User: The target is a helix-turn-helix transcriptional regulator from Mycobacteriales.

Target sequence: MGEVREAVERDDDDDIIRVPEVARMTGAPQGSVRYWDSTGVGPPSFKLQGRRVYRRGAVRRWIEQQEQAAADQRGGGDAA

Starting antibody Fv, numbered sequentially along each chain: VH: DVQLQESGPGLVKPSQSLSLTCTVTGYSITSGHVWNWIRQFPGNELEWMGYIAYDGYIDYNPSLKSRISITRDTSKNQFFLQLNPVTTEDTATYYCARDGNRPNPQEYWGQGTLVTVSA VL: DIKMTQSPSLMSASPGEKVTMTCSASSSVIFVYWYQQKPRSSPKPWIYLVSNLASGVPARFSGSGSGTSYSLTISSMEAEDAATYYCQQGTQLPLTFGAGTKLEIK

Predicted starting complex, target first:
Amino acid sequence: MGEVREAVERDDDDDIIRVPEVARMTGAPQGSVRYWDSTGVGPPSFKLQGRRVYRRGAVRRWIEQQEQAAADQRGGGDAA
Amino acid sequence: DVQLQESGPGLVKPSQSLSLTCTVTGYSITSGHVWNWIRQFPGNELEWMGYIAYDGYIDYNPSLKSRISITRDTSKNQFFLQLNPVTTEDTATYYCARDGNRPNPQEYWGQGTLVTVSA
Amino acid sequence: DIKMTQSPSLMSASPGEKVTMTCSASSSVIFVYWYQQKPRSSPKPWIYLVSNLASGVPARFSGSGSGTSYSLTISSMEAEDAATYYCQQGTQLPLTFGAGTKLEIK
């Protein structure tokens, strides 16, 4: 029986980042990140002084959600 | 009800320009979503051509980037496709479409318009 | 570009049969969509974000998958389900479609 992985809080979770860093974090091209944002399927974003920005922690959590969704599909489907 | 409708010439000669209009009713093209052009070739293959987003951002399929232009007229709630120059390989049914993600989860396609490129 | 490969290209089913068709991506994707197309009609949104049925789609349809492997299932074939079905990935630009699975009624 495996242990539950402890959540790791990162000092940089509150950093304000822009599309290039989101692309780096997700491994996706910047155009794809922009497309996700325009269609509302990507990490949560907000406007700060007229610019589209993200919190690094929110992007990190979004990535974890995609990983969990993929694991649920492989594990015999979603029972929802 | 959101509706999209393609319009433009159905016949274009090689080396000339293909120009199409998508007229949108029931939703403002500046209120959300991305606004796509997609085409379907005579063998039924579908190709995404590009989009213009609600905020005016544009992106194109790299395979078309030297020939494609997508623009809009927000006062008429229309967006446009220009492909220049065309060859007979560009014969296809052209669709405009709005994505079905947030804020509103419904995707809409126009009925499509056939464009034949022939000498 | 991410290539979407659909299998089979053509299949038939009798009324009441379970139907499953697949869509394989050349590299991992997250957002997958399915469209139904009948002759002389535009593609109709059918399943969005892997598993969500578009408005008006009968409950006998379902979508599943992750990574590179995705499927559309009809639990009990109906005559009106005869159509061509396309998958599409919405994860990485350019957006790409599969070549389609044509489903016929026996």
């Amino acid at each position: 029986m495996g242990e539950v992985r402890e959540a790791v809080e990162r000092d940089d979770d509150d950093d304000i980042i822009r599309v290039p860093e989101v692309a780096r974090m997700t491994g996706a091209p910047q155009g794809s990140v922009r497309y996700w944002d325009s269609t509302g399927v990507g990490p949560p974003s907000f406007k700060l002084q007229g610019r589209r920005v993200y919190r690094r922690g929110a992007v990190r959590r979004w990535i974890e959600q995609q990983e969990q969704a993929a694991a649920d599909q492989r594990g015999g489907g979603d029972a929802a | 009800d959101v509706q999209l409708q393609e319009s433009g010439p159905g016949l274009v000669k090689p080396s000339q320009s293909l120009s199409l209009t998508c007229t949108v009713t029931g939703y403002s093209i500046t209120s959300g979503h991305v606004w796509n052009w997609i085409r379907q070739f005579p063998g039924n293959e579908l190709e995404w051509m590009g989009y213009i987003a609600y905020d005016g951002y544009i992106d194109y399929n790299p395979s078309l980037k030297s020939r494609i232009s997508i623009t809009r007229d927000t006062s008429k709630n229309q967006f446009f496709l220009q492909l220049n120059p065309v060859t007979t390989e560009d014969t296809a049914t052209y669709y405009c479409a709005r994505d079905g993600n947030r804020p509103n989860p419904q995707e809409y396609w126009g009925q499509g318009t056939l464009v034949t490129v022939s000498a | 570009d991410i290539k979407m490969t659909q299998s089979p290209s053509l299949m038939s089913a009798s009324p009441g049969e379970k139907v499953t068709m697949t869509c394989s991506a050349s590299s991992s994707v997250i957002f997958v969509y399915w469209y139904q197309q009948k002759p002389r009609s535009s593609p109709k949104p059918w399943i969005y974000l892997v598993s969500n049925l578009a408005s008006g789609v009968p409950a006998r349809f379902s979508g599943s998958g992750s990574g590179t492997s995705y499927s559309l299932t009809i639990s009990s074939m109906e005559a009106e389900d005869a159509a061509t079905y396309y998958c599409q990935q919405g994860t990485q630009l350019p957006l790409t479609f599969g070549a389609g699975t044509k489903l016929e009624i026996k």

Model: All structures and outcomes discussed here come from model predictions, and none from experiment.

User: What does VH N101K do to the starting design?

Model: It is computed to be strongly unfavorable. The asparagine, in CDR-H3, rests against target T39 and V41, where a helix runs into a loop. With lysine, the model cannot place the antibody reliably. A longer, charged side chain may fit poorly in this version of the interface, though there is no structure to confirm that.

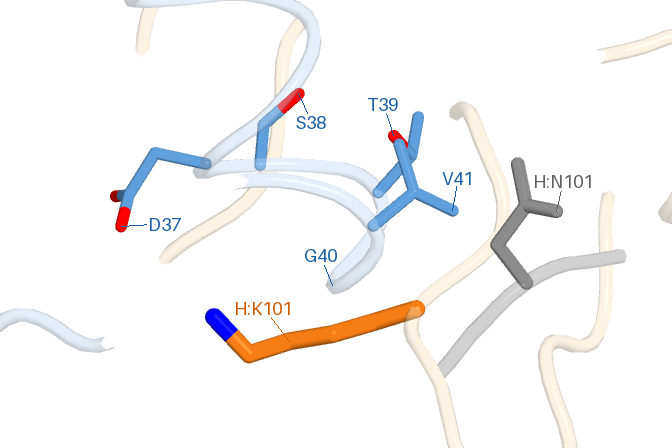
VH N101K near target T39 and V41, with the old side chain in gray, the new one in orange and target residues in blue. Only one of the repeated predictions is pictured each time, with dashes for its possible hydrogen bonds; the text counts only contacts that most of the models share.

User: How about VL Y33L + L93Q?

Model: The calculation heavily disfavors the pair, and no dependable complex emerges. VL Y33 in CDR-L1 only grazes target V41, whereas VL L93 in CDR-L3 lies against target G31 and Y35 and makes a backbone hydrogen bond with target S32. Putting a polar glutamine in that nonpolar contact could be costly, but so could removing the tyrosine ring.

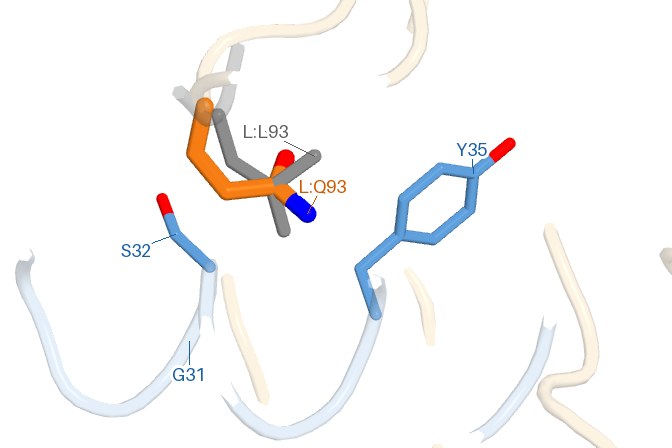
VL L93Q beside target G31, S32 and Y35.

User: And VH H33Y + VL Q92L?

Model: This candidate is predicted to be deleterious. VH H33 in CDR-H1 brushes target S38, and VL Q92 in CDR-L3 sits against P29 in a target loop. The edits enlarge one ring and remove an amide, but the resulting binding mode is too uncertain to show which matters.

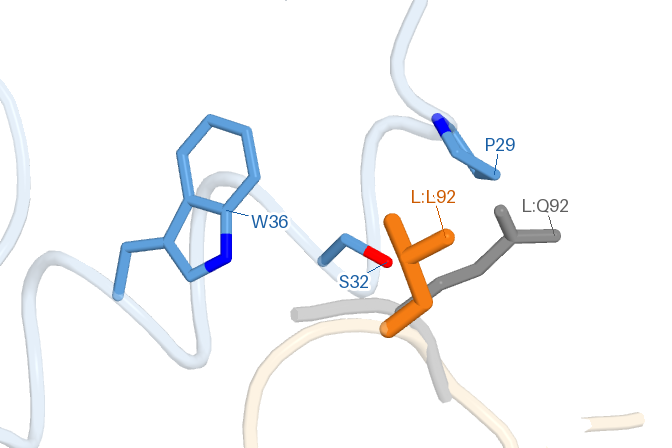
VL Q92L with target P29, S32 and W36.

User: What happens with VH N101K + VL F31W + VL Q92L?

Model: The modelled interaction gets much weaker, with no trustworthy placement. VL F31 in CDR-L1 normally lies on target W36 and V41, a hydrophobic patch that tryptophan could plausibly cover too. Since VH N101K alone already caused a large predicted loss, this says little about the two VL edits.

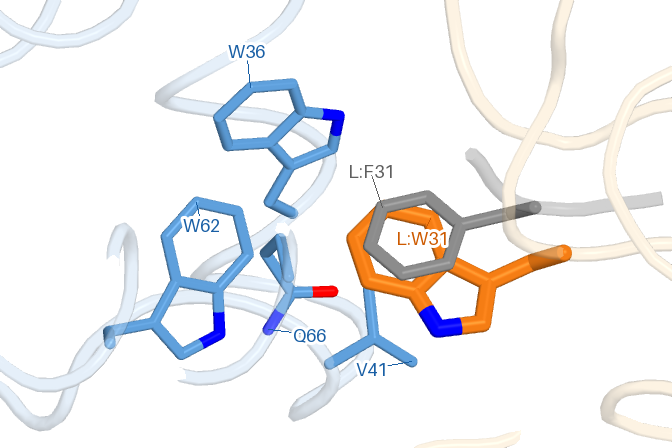
VL F31W among target W36, V41, W62 and Q66.

User: What about VH Y54L + VL I30N + VL F31T?

Model: Together they are computed to be highly unfavorable, and the docking becomes uncertain. VH Y54 in CDR-H2 had contacted target S38, VL I30 had skimmed target W62 and Q66, and VL F31 had covered target W36 and V41. Losing two aromatic rings and making both CDR-L1 positions polar probably sacrifices useful hydrophobic surface.

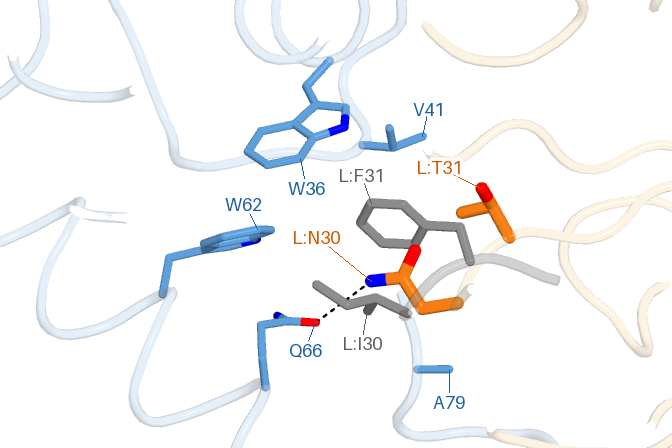
VL I30N + F31T near target W36, V41, W62 and Q66.

User: How does VH Y57S + P103R fare?

Model: It is strongly disfavored by the calculation. VH Y57 in CDR-H2 leans on target R34, while VH P103 in CDR-H3 has no consistent contact. Serine shortens the reach toward the target, and replacing proline may loosen CDR-H3. Without a reliable model of the complex, I cannot separate these possibilities.

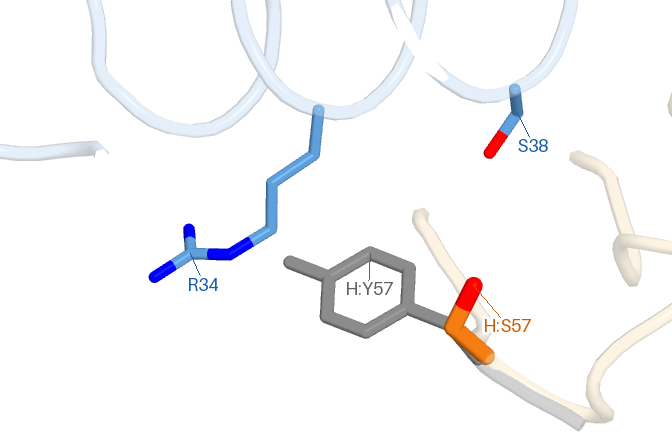
VH Y57S next to target R34 and S38.

User: Suppose the edits are VH Y51P + VL L93V.

Model: The prediction is sharply deleterious, and the antibody finds no settled position. VH Y51 in CDR-H2 and VL L93 both press on target Y35, so both edits shrink side chains around the same ring. Proline may also distort the backbone at the start of CDR-H2.

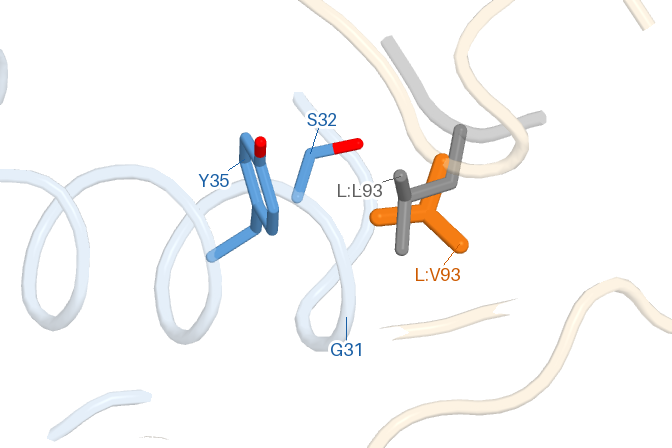
VL L93V by target G31, S32 and Y35.

User: What does VH P103D do alone?

Model: It makes the modelled interaction far weaker and leaves the binding mode unresolved. Direct contacts do not explain this, because the proline has no lasting ones. Its ring may instead hold CDR-H3 in shape, letting the neighboring VH R102 form a backbone-to-backbone hydrogen bond with target T39. That would also fit the loss in the candidate containing VH P103R.

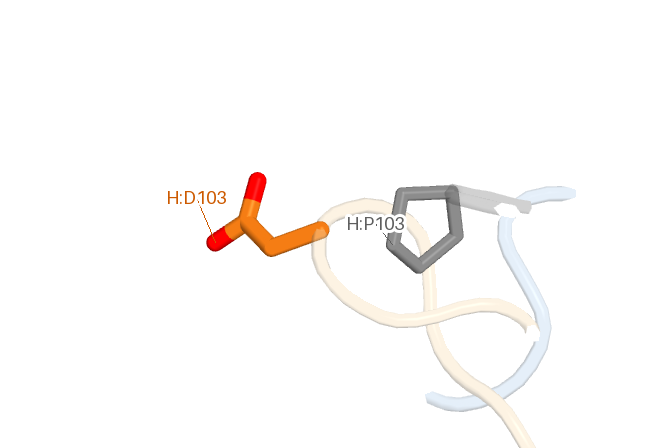
VH P103D, with no target residue near enough to be drawn.

User: And VL F31V?

Model: This edit is computed to be very unfavorable, again without a credible complex. Valine is still hydrophobic, but it is short and branched. The likely lesson is that covering target W36 and V41 takes the reach and flat face of an aromatic ring.

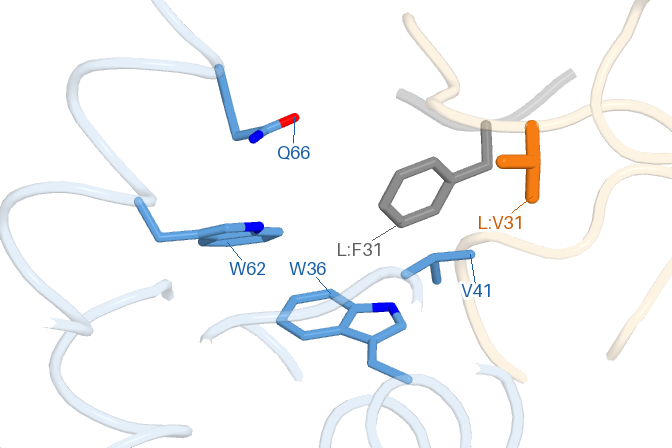
VL F31V facing target W36, V41, W62 and Q66.

User: What is the outcome for VH Y54W?

Model: The calculation disfavors it. Tyrosine lay against target S38, while tryptophan meets target R34, D37 and R52 in a shifted binding mode. VH V34 gains contacts with target R34 and Y35 and a backbone hydrogen bond with target S38, but leaves target T39. VH Y51 also loses target Y35, and VH N101 loses target V41. The bulkier ring seems to trade away more than it gains, so the starting design remains the running best.

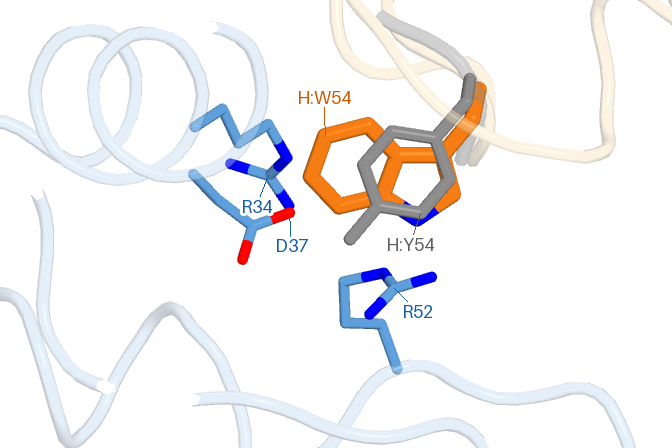
VH Y54W with target R34, D37 and R52, the old binder overlaid on the new pose.

User: What about VL F31W + G90K + Q92L?

Model: This combination is predicted to be beneficial and becomes the running best. VL W31 keeps target W36 and V41 and extends to target W62. In CDR-L3, VL G90 hardly reached target Y35 and W36, but lysine lies against that tyrosine, plausibly through its hydrocarbon stem. VL L92 only skims target A28, P29, S32 and W36.

VH V34 and D99 also gain contact with target Y35, the aspartate adding a hydrogen bond. VH N101 loses target V41, and framework residue VL S66 loses target A70. Fuller coverage of the target's aromatic residues may explain the gain, though no single edit can take the credit.

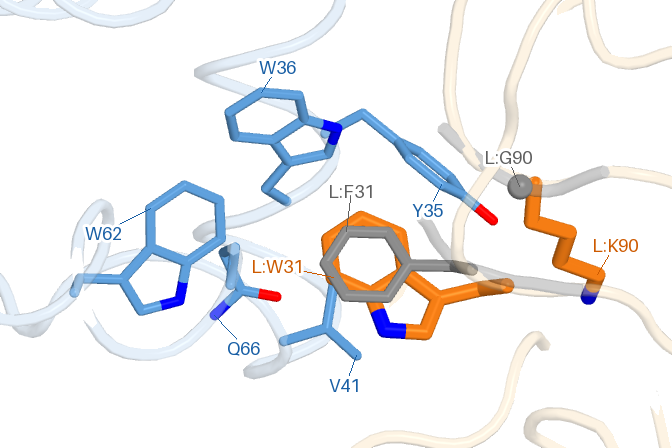
VL F31W + G90K with target Y35, W36, V41 and W62.

User: From there, what does VH Y57S + VL W31F + VL K90G do?

Model: It is predicted to be about neutral, so the running best stays. VH S57 gives up target R34 and just brushes target S38. The VL reversions lose the contact with target W62 and most of the contact at VL 90, while VH V34 and D99 let go of target Y35. VL I30 gains target Q66.

The contacts do not readily explain why so much can go at no clear cost. This candidate retains VL L92, so that edit may contribute more than its light contacts suggest.

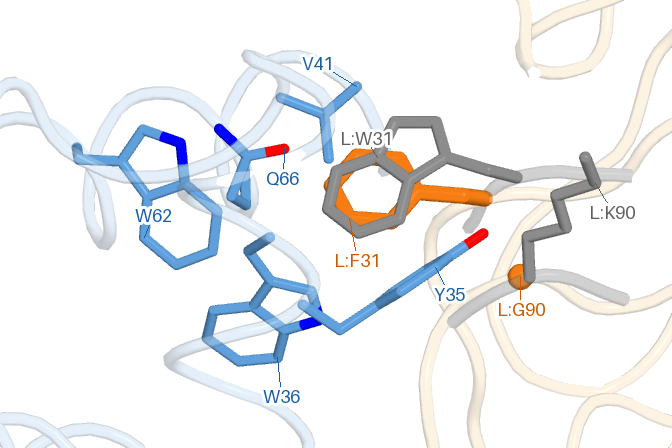
VL W31F + K90G with target Y35, W36, V41 and W62.

User: How does VL L93V do by itself on the running best?

Model: The modelled interaction gets weaker. Valine preserves the backbone hydrogen bond with target S32 but loses leucine's snug fit against target G31, S32 and Y35. A new hydrogen bond from VH Y51 to the backbone of target G31, and closer contact between VL L92 and target A28, do not compensate. Leucine's extra length appears to matter.

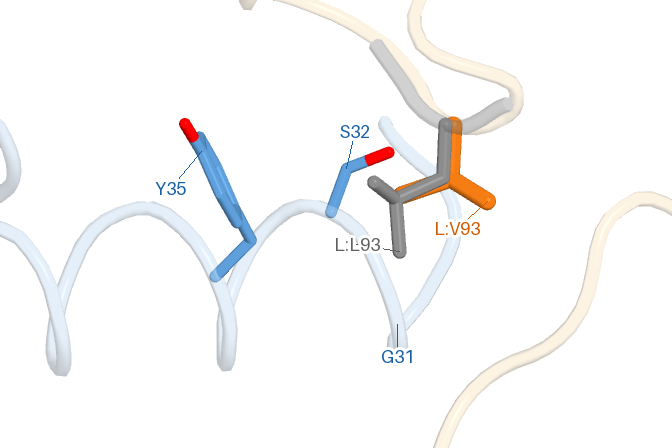
VL L93V alongside target G31, S32 and Y35.

User: And VH Y57R + N101K?

Model: The pair is favored by the calculation and joins the running best. VH R57 still lies against target R34, despite their like charges, and adds a hydrogen bond to target S38. VH K101 touches target S38 and T39, where asparagine had been touching only the threonine. VH R102 loses its hydrogen bond to the backbone of target G40.

Both long side chains now reach target S38, which may account for the gain. VH N101K was strongly disfavored in the starting design, so either its effect depends on its surroundings or the arginine outweighs it.

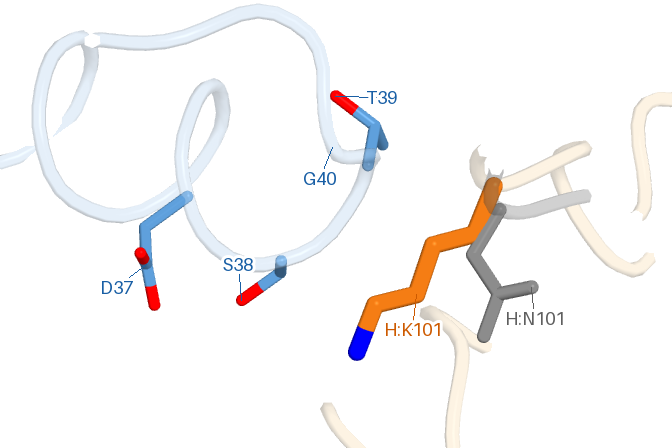
VH N101K near target D37, S38, T39 and G40.

User: What does VL L95Q do?

Model: It is predicted to be severely deleterious. This CDR-L3 leucine packs against target Y35, and glutamine replaces that contact with a hydrogen bond to the same residue. The ring apparently needs a nonpolar neighbor here, and one hydrogen bond may not repay the cost of taking an amide out of water.

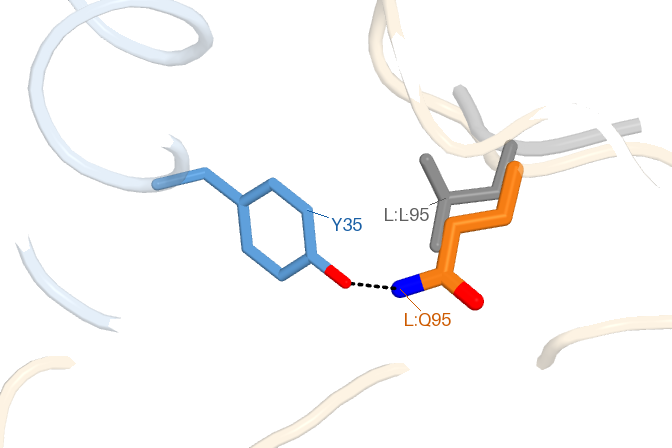
VL L95Q beside target Y35.

User: What about VH K101L + VL W31F + VL K90G?

Model: That is computed to be unfavorable. VH L101 touches target T39 and V41 instead of S38 and T39. The VL reversions again give up target W62 and the close contact of VL 90 with target Y35. VH D99 loses its hold on that tyrosine and VL L93 stops packing against target S32, although VH V34 gains target S38 and T39. The same reversions appeared in a neutral candidate earlier, so they cannot simply be blamed.

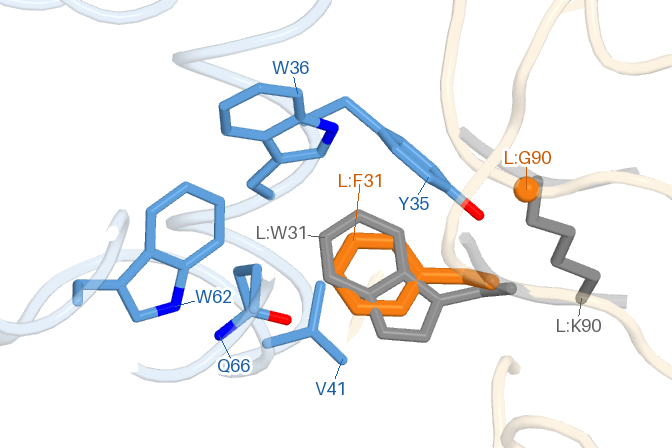
VL W31F + K90G around target Y35, W36, V41 and W62.

User: How does VH K101H + VL L49P compare?

Model: The calculation disfavors it relative to the running best. VH H101 meets target T39 and G40 but no longer S38, and proline in CDR-L2 removes a faint contact with target V41. VH V34 gains target S38, while packing is lost between VH D99 and target Y35 and between VL L93 and target S32. Histidine's shorter reach or proline's backbone constraint could be responsible.

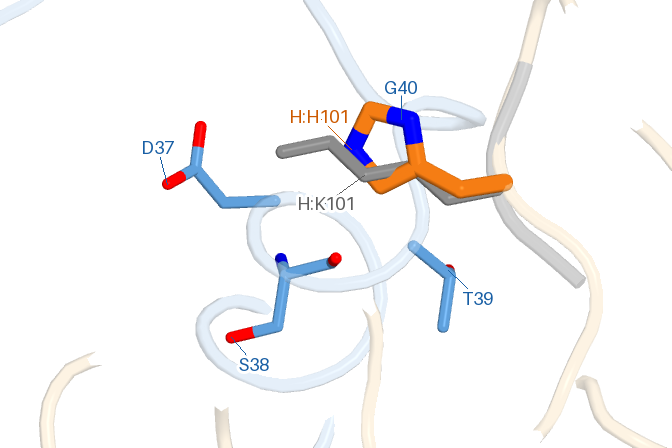
VH K101H near target D37, S38, T39 and G40.

User: And VH Y51F?

Model: The modelled interaction gets stronger, making this the running best. Phenylalanine keeps the contact with target Y35, and VH V34 gains contact with target S38. Only a hydroxyl is removed, so the ring seems to be the useful part, perhaps sitting more comfortably without a polar group to satisfy.

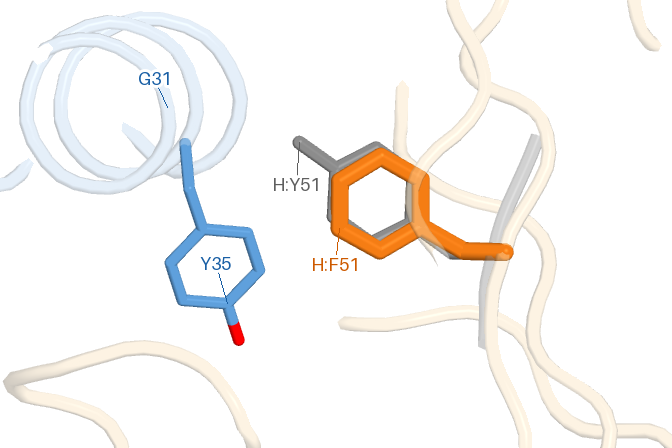
VH Y51F with target G31 and Y35.

User: Which design is best overall?

Model: It is the one carrying VH Y51F + Y57R + N101K and VL F31W + G90K + Q92L. Its predicted interaction is far stronger than that of the starting design, and its interface is modelled with confidence.

Final sequences: VH: DVQLQESGPGLVKPSQSLSLTCTVTGYSITSGHVWNWIRQFPGNELEWMGFIAYDGRIDYNPSLKSRISITRDTSKNQFFLQLNPVTTEDTATYYCARDGKRPNPQEYWGQGTLVTVSA VL: DIKMTQSPSLMSASPGEKVTMTCSASSSVIWVYWYQQKPRSSPKPWIYLVSNLASGVPARFSGSGSGTSYSLTISSMEAEDAATYYCQQKTLLPLTFGAGTKLEIK

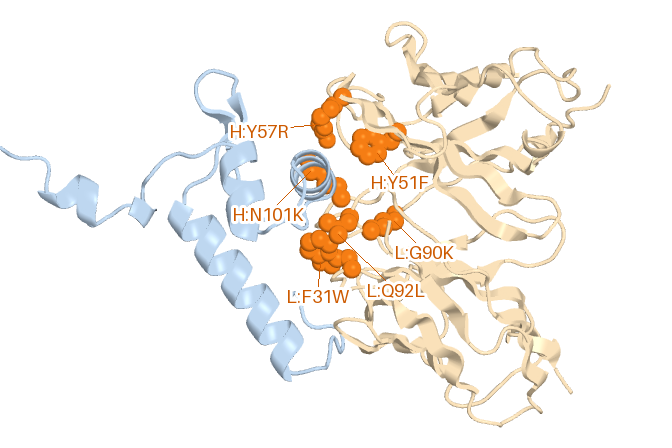
The whole final complex, with the target in pale blue, the binder in pale orange and side chains that differ from the start as orange spheres.

User: What does this target want from a binder?

Model: The predictions favor a largely nonpolar enclosure around target Y35, made by VH V34 and F51, VL L93 and L95, and the stem of VL K90, with VH D99 supplying a hydrogen bond. They favor a large aromatic at VL 31 over target W36 and V41, with tryptophan also reaching target W62. Near target R34, S38 and T39, the long polar side chains of VH R57 and K101 are favored as a pair, once the VL edits are present. Backbone hydrogen bonds link VH R102, VL T91 and VL L93 to target T39, W36 and S32, respectively.

The calculations argue against valine at VL 31 or 93, glutamine at VL 95, tryptophan at VH 54, and replacing VH P103, which probably shapes CDR-H3 despite having no steady contact with the target.